# Mutations in a minibinder against an ABC transporter ATP-binding protein

Target, an ABC transporter ATP-binding protein from Alphaproteobacteria: MRRRLLIGKALVHNPPVLVLDEPTAGVDIELRRQLWENVVALNKRGTTVVLTTHYLEEAEELCDHIGIINQGKLVANDDTRSLLGRLDAKTVRVTVRETLAIVPEKLAQMGATIHPQDGTSDGPTVMTVAYRPSAMTAGQIISAVTEANLHILDLSTEETDLEDIFLQLTKHD

Starting binder, 80 residues: SSKPDPLDSASELAGMSEEEAKIFISLIREALREARNRLGQKPKIYGIIGSGFAKLLKNEPEEFADVEFIDFKDDDLDDQ

Here is the predicted structure of the unmutated complex.
Amino acid sequence: MRRRLLIGKALVHNPPVLVLDEPTAGVDIELRRQLWENVVALNKRGTTVVLTTHYLEEAEELCDHIGIINQGKLVANDDTRSLLGRLDAKTVRVTVRETLAIVPEKLAQMGATIHPQDGTSDGPTVMTVAYRPSAMTAGQIISAVTEANLHILDLSTEETDLEDIFLQLTKHD
Amino acid sequence: SSKPDPLDSASELAGMSEEEAKIFISLIREALREARNRLGQKPKIYGIIGSGFAKLLKNEPEEFADVEFIDFKDDDLDDQ
């Protein structure tokens, strides 16, 4: 109730820049959604909004630009979409019909690894390719598998989210 | 006076906070610069993770005169 009043005062003032310090900390999900709607409304009216948060989902869903401060350092400062793409680590998982003991050379050069299966399996092989989206596409990986005369049975990809980036950037040395 | 200077120890702990405060202020300055120089573009919503130093804006009132600040962790012992 009180938080809606405080944001309502900003709506009346129509400030060029509004700074909100932990606007949804400790509130239930209904109030959080209402506060988000008000922030979006202010932004649509011409207000630049800066909010602080420890909820990564809030930052990912609401913010166009994210700065991350950790242990006295600015570990990220970028557009949200650029930040999500900057982790530059995606994984393609390819299941092929053939039984492989080793990764074909071209695929190995692309970063492909074979998941160890039980030693009694002579069935399909699962390959995982960790790659940099900035340097390589999943299509190039698929083409390399096909050019190696392997038959794809299944394909999946893993998307990067802000939690993945936060964990990577705040990982201690 | 051979003991480590108490100001050095407090500065080390405050230096961690001061360094993060400098970063926080620099992010606010970036948002302000963008808002002032925007030419017909939609204003942005900026997120800052890992900092809660928004009260520092009160220490530089002229630079942040165009900034409205709302601290939701203020003393809310009472309803309004």

The site is built around three target strands. Binder strand 1 pairs with target Val49–Thr53 on one side and His65–Ile69 on the other, binder strand 2 pairs with target Val17–Asp21, and binder helix 1 lies across them.

All structures are predicted, and the binding outcomes are computed from them rather than measured. Each design mutates the best binder so far, called the parent sequence, and is compared with it. Mutated residues always belong to the binder, and the partners they contact to the target.

## Strand 1 and the loop before it

The first design changes Lys44 to Arg and Tyr46 to Trp. Lys44 forms a salt bridge with target Asp79, and Tyr46 rests on target Thr48, Val50 and His65. This binder matches the parent sequence in predicted binding and is not kept. Arg44 preserves the salt bridge and adds a hydrogen bond to His65, while Trp46 gives up Thr48. Both retain the original chemistry, which may explain the tie.

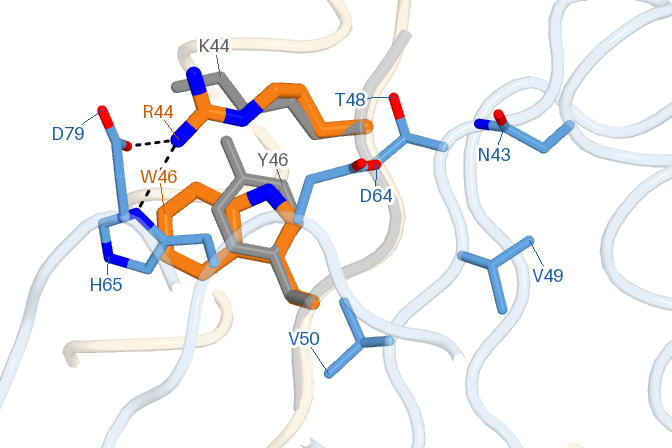
Tyr46 to Trp and Lys44 to Arg, with old side chains gray, new ones orange, and target residues including Val50, His65 and Asp79 blue. In every panel, a dashed line is a polar contact in that particular model; the text follows the consensus of the predictions, so the two can differ.

Ile45 to Met alters a residue lying against target Val49, Leu62 and Cys63, and Asp66 to Glu one that grazes target Pro16 and Val17. The predicted outcome is a wash, so the parent stays. Met45 extends to target Val39 and Val40, and Glu66 settles on Pro16, but the added reach brings no net benefit.

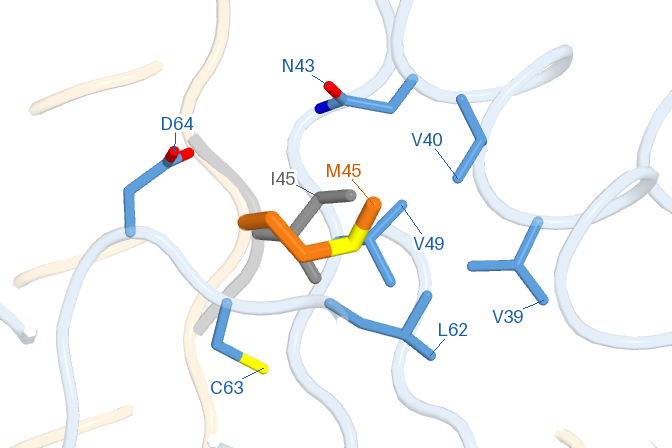
Ile45 to Met among target Val39, Val40, Val49, Leu62 and Cys63.

Another design combines Pro43 to Thr, Asp71 to Arg and Asp78 to Lys. Pro43 sits against target Asn43 and Gly46–Thr48, Asp71 lies near the like-charged target Asp21, and Asp78 skims target Arg2. Computationally, it binds far less favorably than the parent. No reliable bound arrangement emerges, so the cause is uncertain. Losing proline's rigidity or placing lysine near Arg2 could contribute.

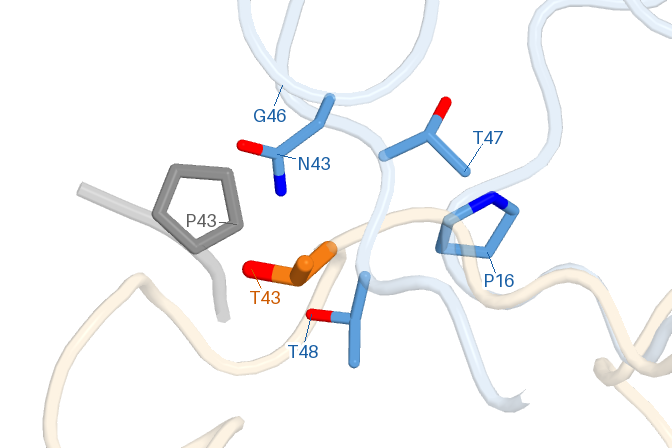
Pro43 to Thr, laid onto the parent's pose, near target Asn43, Gly46, Thr47 and Thr48.

Next come Met16 to Thr, Tyr46 to Trp and Gly47 to Ile. Met16 touches target Gln71, Tyr46 lies on target Val50 and His65, and Gly47 only pairs its backbone with target His65 and Gly67. This binder is predicted to outperform the parent, and all three mutations carry forward. Thr16 still touches Gln71, and Ile47 adds side-chain packing against target Leu51, Ala59 and Cys63. Filling that nonpolar space is a plausible source of the gain, especially as Trp46 appeared in an earlier tie, but no mutation is isolated.

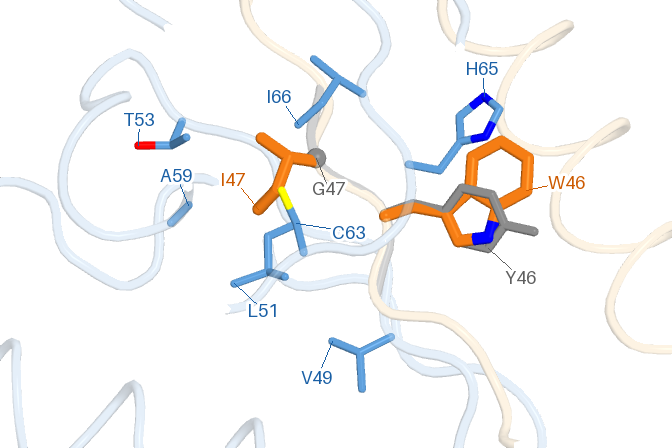
Gly47 to Ile and Tyr46 to Trp, with target Val49, Leu51, Ala59, Cys63 and His65.

## Strand 2 and the surrounding contacts

Leu32 to Phe, Lys44 to Ile and Glu68 to Val arrive together. Leu32 touches target Val17, Lys44 lies against target Asp64, and Glu68 hydrogen-bonds to target His13. The predicted result is a large loss relative to the parent. Phe32 and Ile44 keep their partners, but Val68 cannot bond to His13, and binder Arg38 loses its bond to target Thr48. Lost polar contacts, the missing charge beside Asp64 and added bulk at 32 are all candidates.

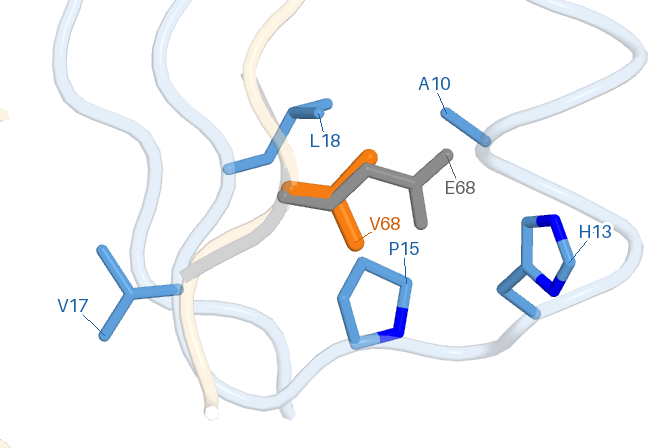
Glu68 to Val beside target His13, Pro15, Val17 and Leu18.

The following design changes Glu20 to Arg, Gly50 to Ser and Phe72 to Lys. Glu20 hydrogen-bonds to the backbone of target Gln71 and Gly72, Gly50 pairs with target Thr53, and Phe72 nestles among target Leu6, Ile7, Leu20 and Pro23. In the model it binds less well than the parent. Arg20 loses the hydrogen bonds, and Ser50 adds contact with target Ile69. Lys72 trades the nonpolar patch for a salt bridge to target Glu22, probably a poor exchange.

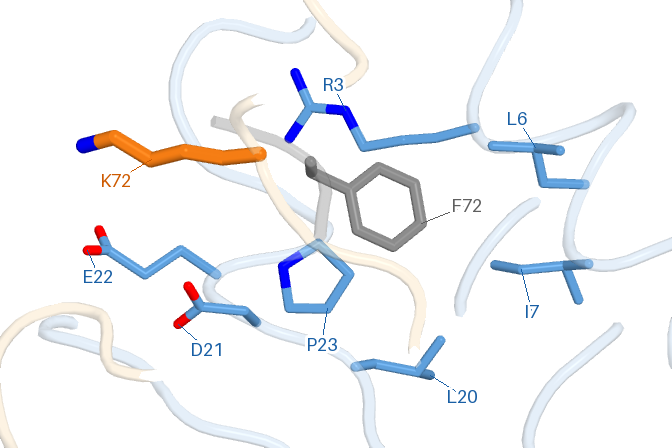
Phe72 to Lys near target Leu6, Ile7, Leu20, Glu22 and Pro23.

Glu30 to Leu replaces a hydrogen-bond partner of target Asn77, and Gly50 to Asp changes the residue paired with target Thr53. This binder is expected to underperform the parent. Leu30 only brushes Asn77, and Asp50 makes a backbone hydrogen bond to target His54 instead of pairing with Thr53. Glycine's flexibility may suit the end of the strand, though the loss at 30 could also be responsible.

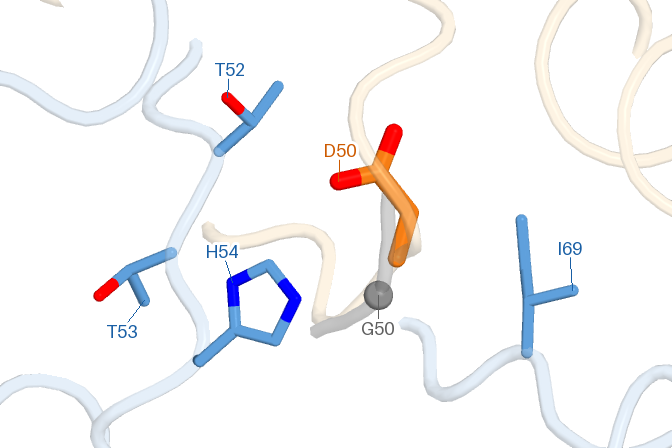
Gly50 to Asp near target Thr52, Thr53, His54 and Ile69.

Ile47 to Phe, Glu68 to Trp and Asp71 to Tyr act at the target's Leu51–Ala59–Cys63 pocket, at its His13 and beside its Asp21, respectively. Against the parent, the computed outcome is a loss. Phe47 reaches additional residues, including target Trp36 and Glu58, Trp68 covers His13 without a hydrogen bond, and Tyr71 hardly meets Asp21. The rings may be too bulky, since contacts elsewhere also disappear, including that of binder Leu57 with target Val19.

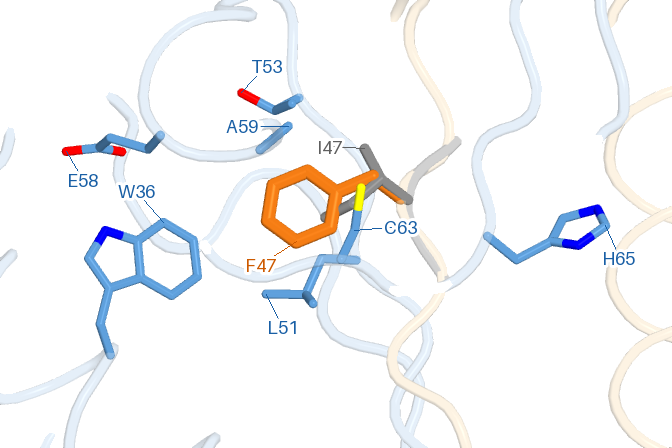
Ile47 to Phe among target Trp36, Leu51, Glu58, Ala59 and Cys63.

## Helix 1 and neighboring positions

Ile23 to Leu changes a helix residue resting on target Ile69, Lys73 and Leu74, while Pro43 to Arg changes the loop against target Asn43, Gly46 and Thr47. Modelled binding compares unfavorably with the parent. Leu23 keeps the same partners. Arg43 stops packing on Asn43, and binder Arg38 loses its bond to target Thr48, consistent with proline helping to shape this loop.

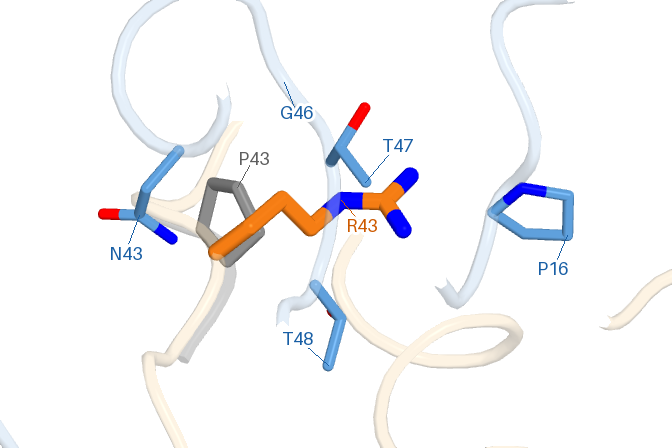
Pro43 to Arg near target Asn43, Gly46, Thr47 and Thr48.

The next mutations are Thr16 to Lys, Leu57 to Ala and Asp71 to Ala, at residues that meet target Gln71, Val19 and Asp21, respectively. The binder falls short of the parent in predicted binding. Neither Lys16 nor Ala57 holds a lasting target contact, and Ala71 scarcely reaches Asp21. Any relief of charge repulsion appears insufficient to offset the lost packing.

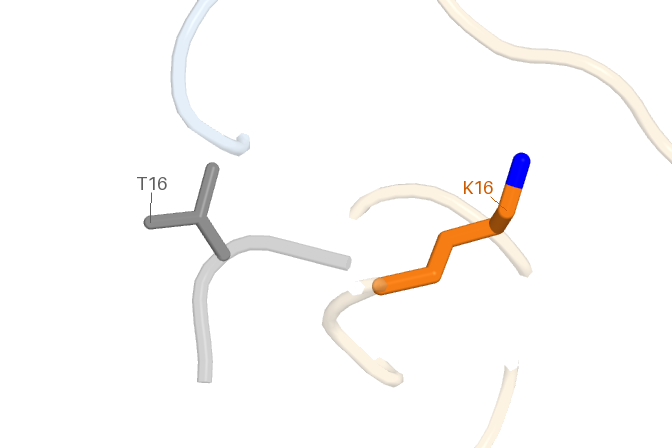
Thr16 to Lys, with the old binder laid onto the new pose and no target residue close enough to be drawn.

Glu30 to Leu is now paired with Lys44 to Asp. Glu30 bonds to target Asn77, and Lys44 lies against target Asp64. The predicted outcome is a loss against the parent. The Asn77 bond disappears, and Asp44 puts a negative charge beside Asp64. Repulsion probably contributes, even though binder Lys42 now forms a salt bridge with that aspartate.

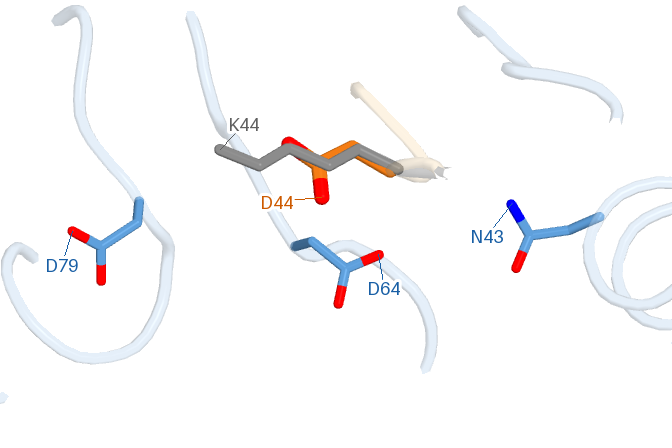
Lys44 to Asp near target Asn43, Asp64 and Asp79.

Leu27 to Arg changes a residue lying on target Ile69, Leu74 and Asn77, and Asp66 to Tyr one touching target Pro16. Computed binding is much poorer than the parent's, and the model cannot place the binder with confidence. Forcing a charge against Ile69 and Leu74 is a likely cause, although Tyr66 cannot be excluded.

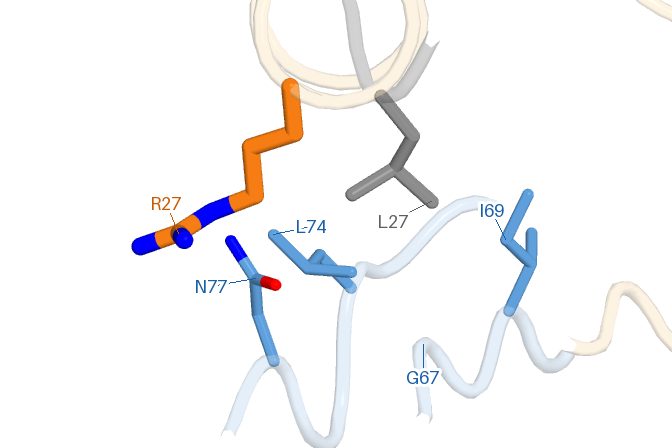
Leu27 to Arg, laid onto the parent's pose, near target Gly67, Ile69, Leu74 and Asn77.

Thr16 to Val, Ile47 to Ala and Gly50 to Ala alter the contacts with target Gln71, the pocket at target Leu51, and target Thr53, respectively. This binder is predicted to trail the parent. Val16 leaves Gln71, while Ala50 keeps its pairing and touches target Ile69. Ala47 still meets target Ala59 and Cys63 but no longer reaches Leu51. Together with the Phe47 design, this suggests that the pocket suits an intermediate size.

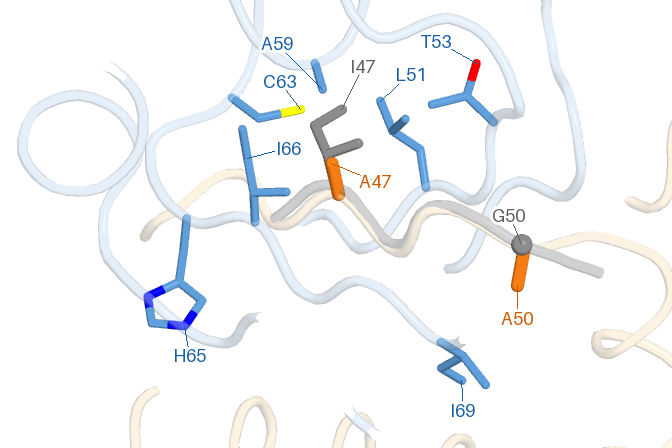
Ile47 to Ala and Gly50 to Ala, with target Leu51, Thr53, Ala59, Cys63 and Ile69.

A further design carries Ile23 to Met, Arg38 to Phe and Asp79 to Asn. Ile23 rests on target Ile69, Lys73 and Leu74, Arg38 bonds to target Thr48, and binder Asp79 grazes target Arg2. The modelled result is a loss relative to the parent. Met23 adds target Gly72, but Phe38 and Asn79 make no persistent contact, and binder Asp78 loses its salt bridge to Arg2. The missing polar interactions may outweigh the extra packing.

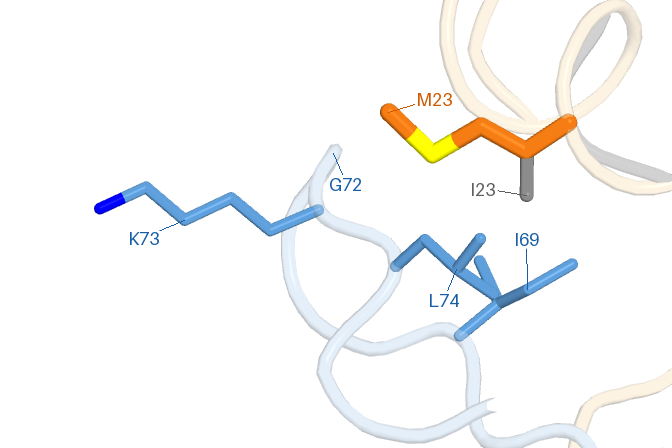
Ile23 to Met against target Ile69, Gly72, Lys73 and Leu74.

## Side chains along the paired strands

Trp46 to Tyr restores the original residue over target Val50 and His65, and Phe69 to Val shortens a side chain lying on target Val19. Computationally, this design binds more favorably than the parent and replaces it. Tyr46 regains target Thr48, whereas Val69 has little contact with Val19. The recovered packing or valine's preference for strands could help, but the contacts do not settle which mutation matters.

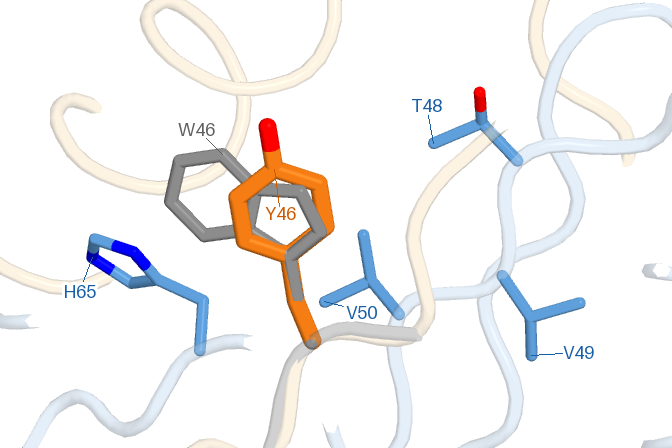
Trp46 to Tyr beside target Thr48, Val49, Val50 and His65.

Glu19 to Arg, Ile49 to Met and Glu68 to Val follow. Glu19 touches target Gly72, Ile49 packs against target Leu56 and Ile68, and Glu68 bonds to target His13. This binder is expected to underperform the new parent. Arg19 retains its contact and Met49 extends to target Thr53 and His54. However, the His13 bond is lost, as is the pairing of binder Asp66 with target Val17, suggesting a looser start to strand 2.

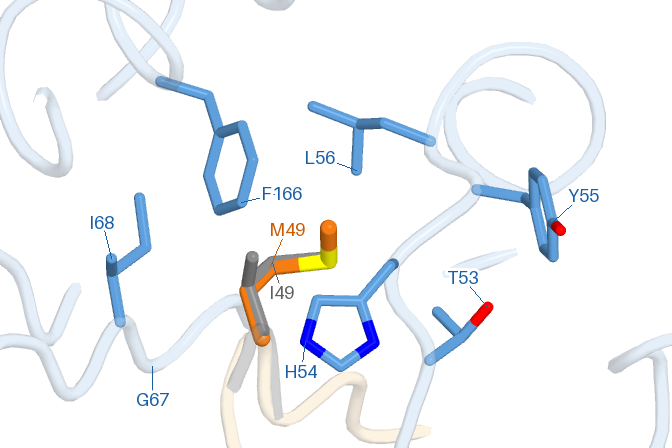
Ile49 to Met among target Thr53, His54, Leu56 and Ile68.

Glu30 to Asp, Leu32 to Phe and Ile49 to Val each stay within a chemical class. The old residues contact target Asn77, Val17, and Leu56 with Ile68, respectively. The predicted outcome is a large loss against the parent. Asp30 no longer holds Asn77, Phe32 stays on Val17, and Val49 keeps its partners and adds target Phe166. Binder Asp66 again unpairs from Val17. Both designs containing Phe32 fare very poorly, which hints at crowding, but the contacts do not explain the size of the drop.

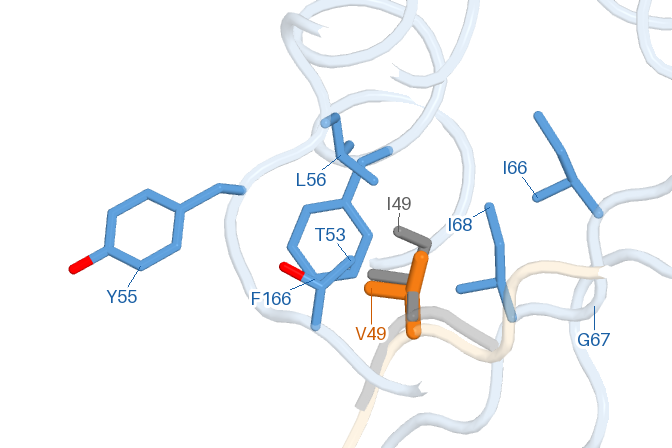
Ile49 to Val near target Leu56, Ile68 and Phe166.

Ile45 to Met returns with Asp78 to Asn. Ile45 now lies against target Asn43 and Cys63, and Asp78 only skims target Arg2. Modelled binding is weaker than the parent's. Met45 spreads to target Val39, Val40, Leu51 and Leu62, while Asn78 has no stable contact. Met45 was tolerated earlier, so the cost may come from removing a charge near Arg2 or from sharing space with binder Ile47, which was then glycine.

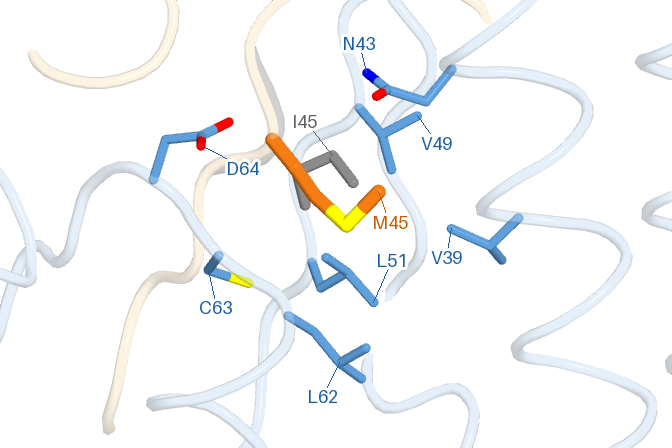
Ile45 to Met among target Val39, Asn43, Leu51, Leu62 and Cys63.

## The assembled interface

The best design overall is the one produced by Trp46 to Tyr with Phe69 to Val. It differs from the start by Met16 to Thr, Gly47 to Ile and Phe69 to Val, and is predicted to bind better, with a confidently modelled interface.

Its sequence is: SSKPDPLDSASELAGTSEEEAKIFISLIREALREARNRLGQKPKIYIIIGSGFAKLLKNEPEEFADVEVIDFKDDDLDDQ

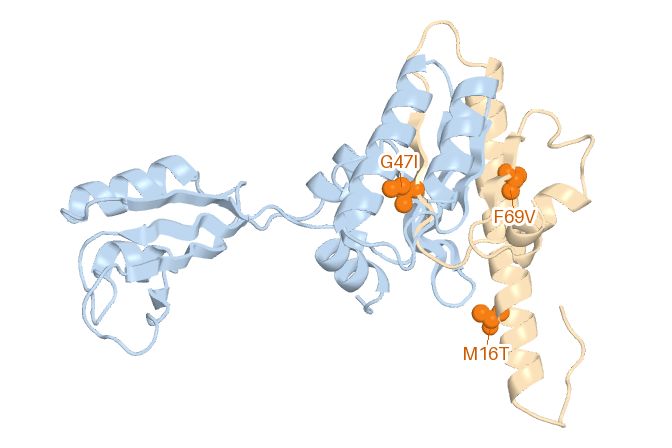
The whole final complex, with the target pale blue, the binder pale orange and the side chains that differ from the start as orange spheres.

## What the target wants from a binder

The predictions favor a binder that pairs its backbone with all three target strands and fills the adjacent spaces with well-sized nonpolar side chains. Because mutations came in groups, the preferences at individual positions are inferences.

On binder strand 1, they favor Ile45, Tyr46 over target Thr48 and Val50, Ile47 against target Leu51, Ala59 and Cys63, and Ile49 against target Leu56, followed by a flexible Gly50. Binder Ile23 and Leu27 cover target Ile69 and Leu74, Leu32 and Leu57 meet target Val17 and Val19, and Phe72 occupies the patch at target Ile7 and Leu20. Valine suffices at binder position 69.

Around this core, the models favor binder Glu20, Glu30, Arg38 and Glu68 as hydrogen-bond partners for the target's Gln71–Gly72 backbone, Asn77, Thr48 and His13, respectively. They also favor Pro43 and a positive residue at 44, near target Asp64. They disfavor charges on the nonpolar patches, an acid at 44, and phenylalanine at 32 or 47. Touching more target residues does not by itself improve predicted binding.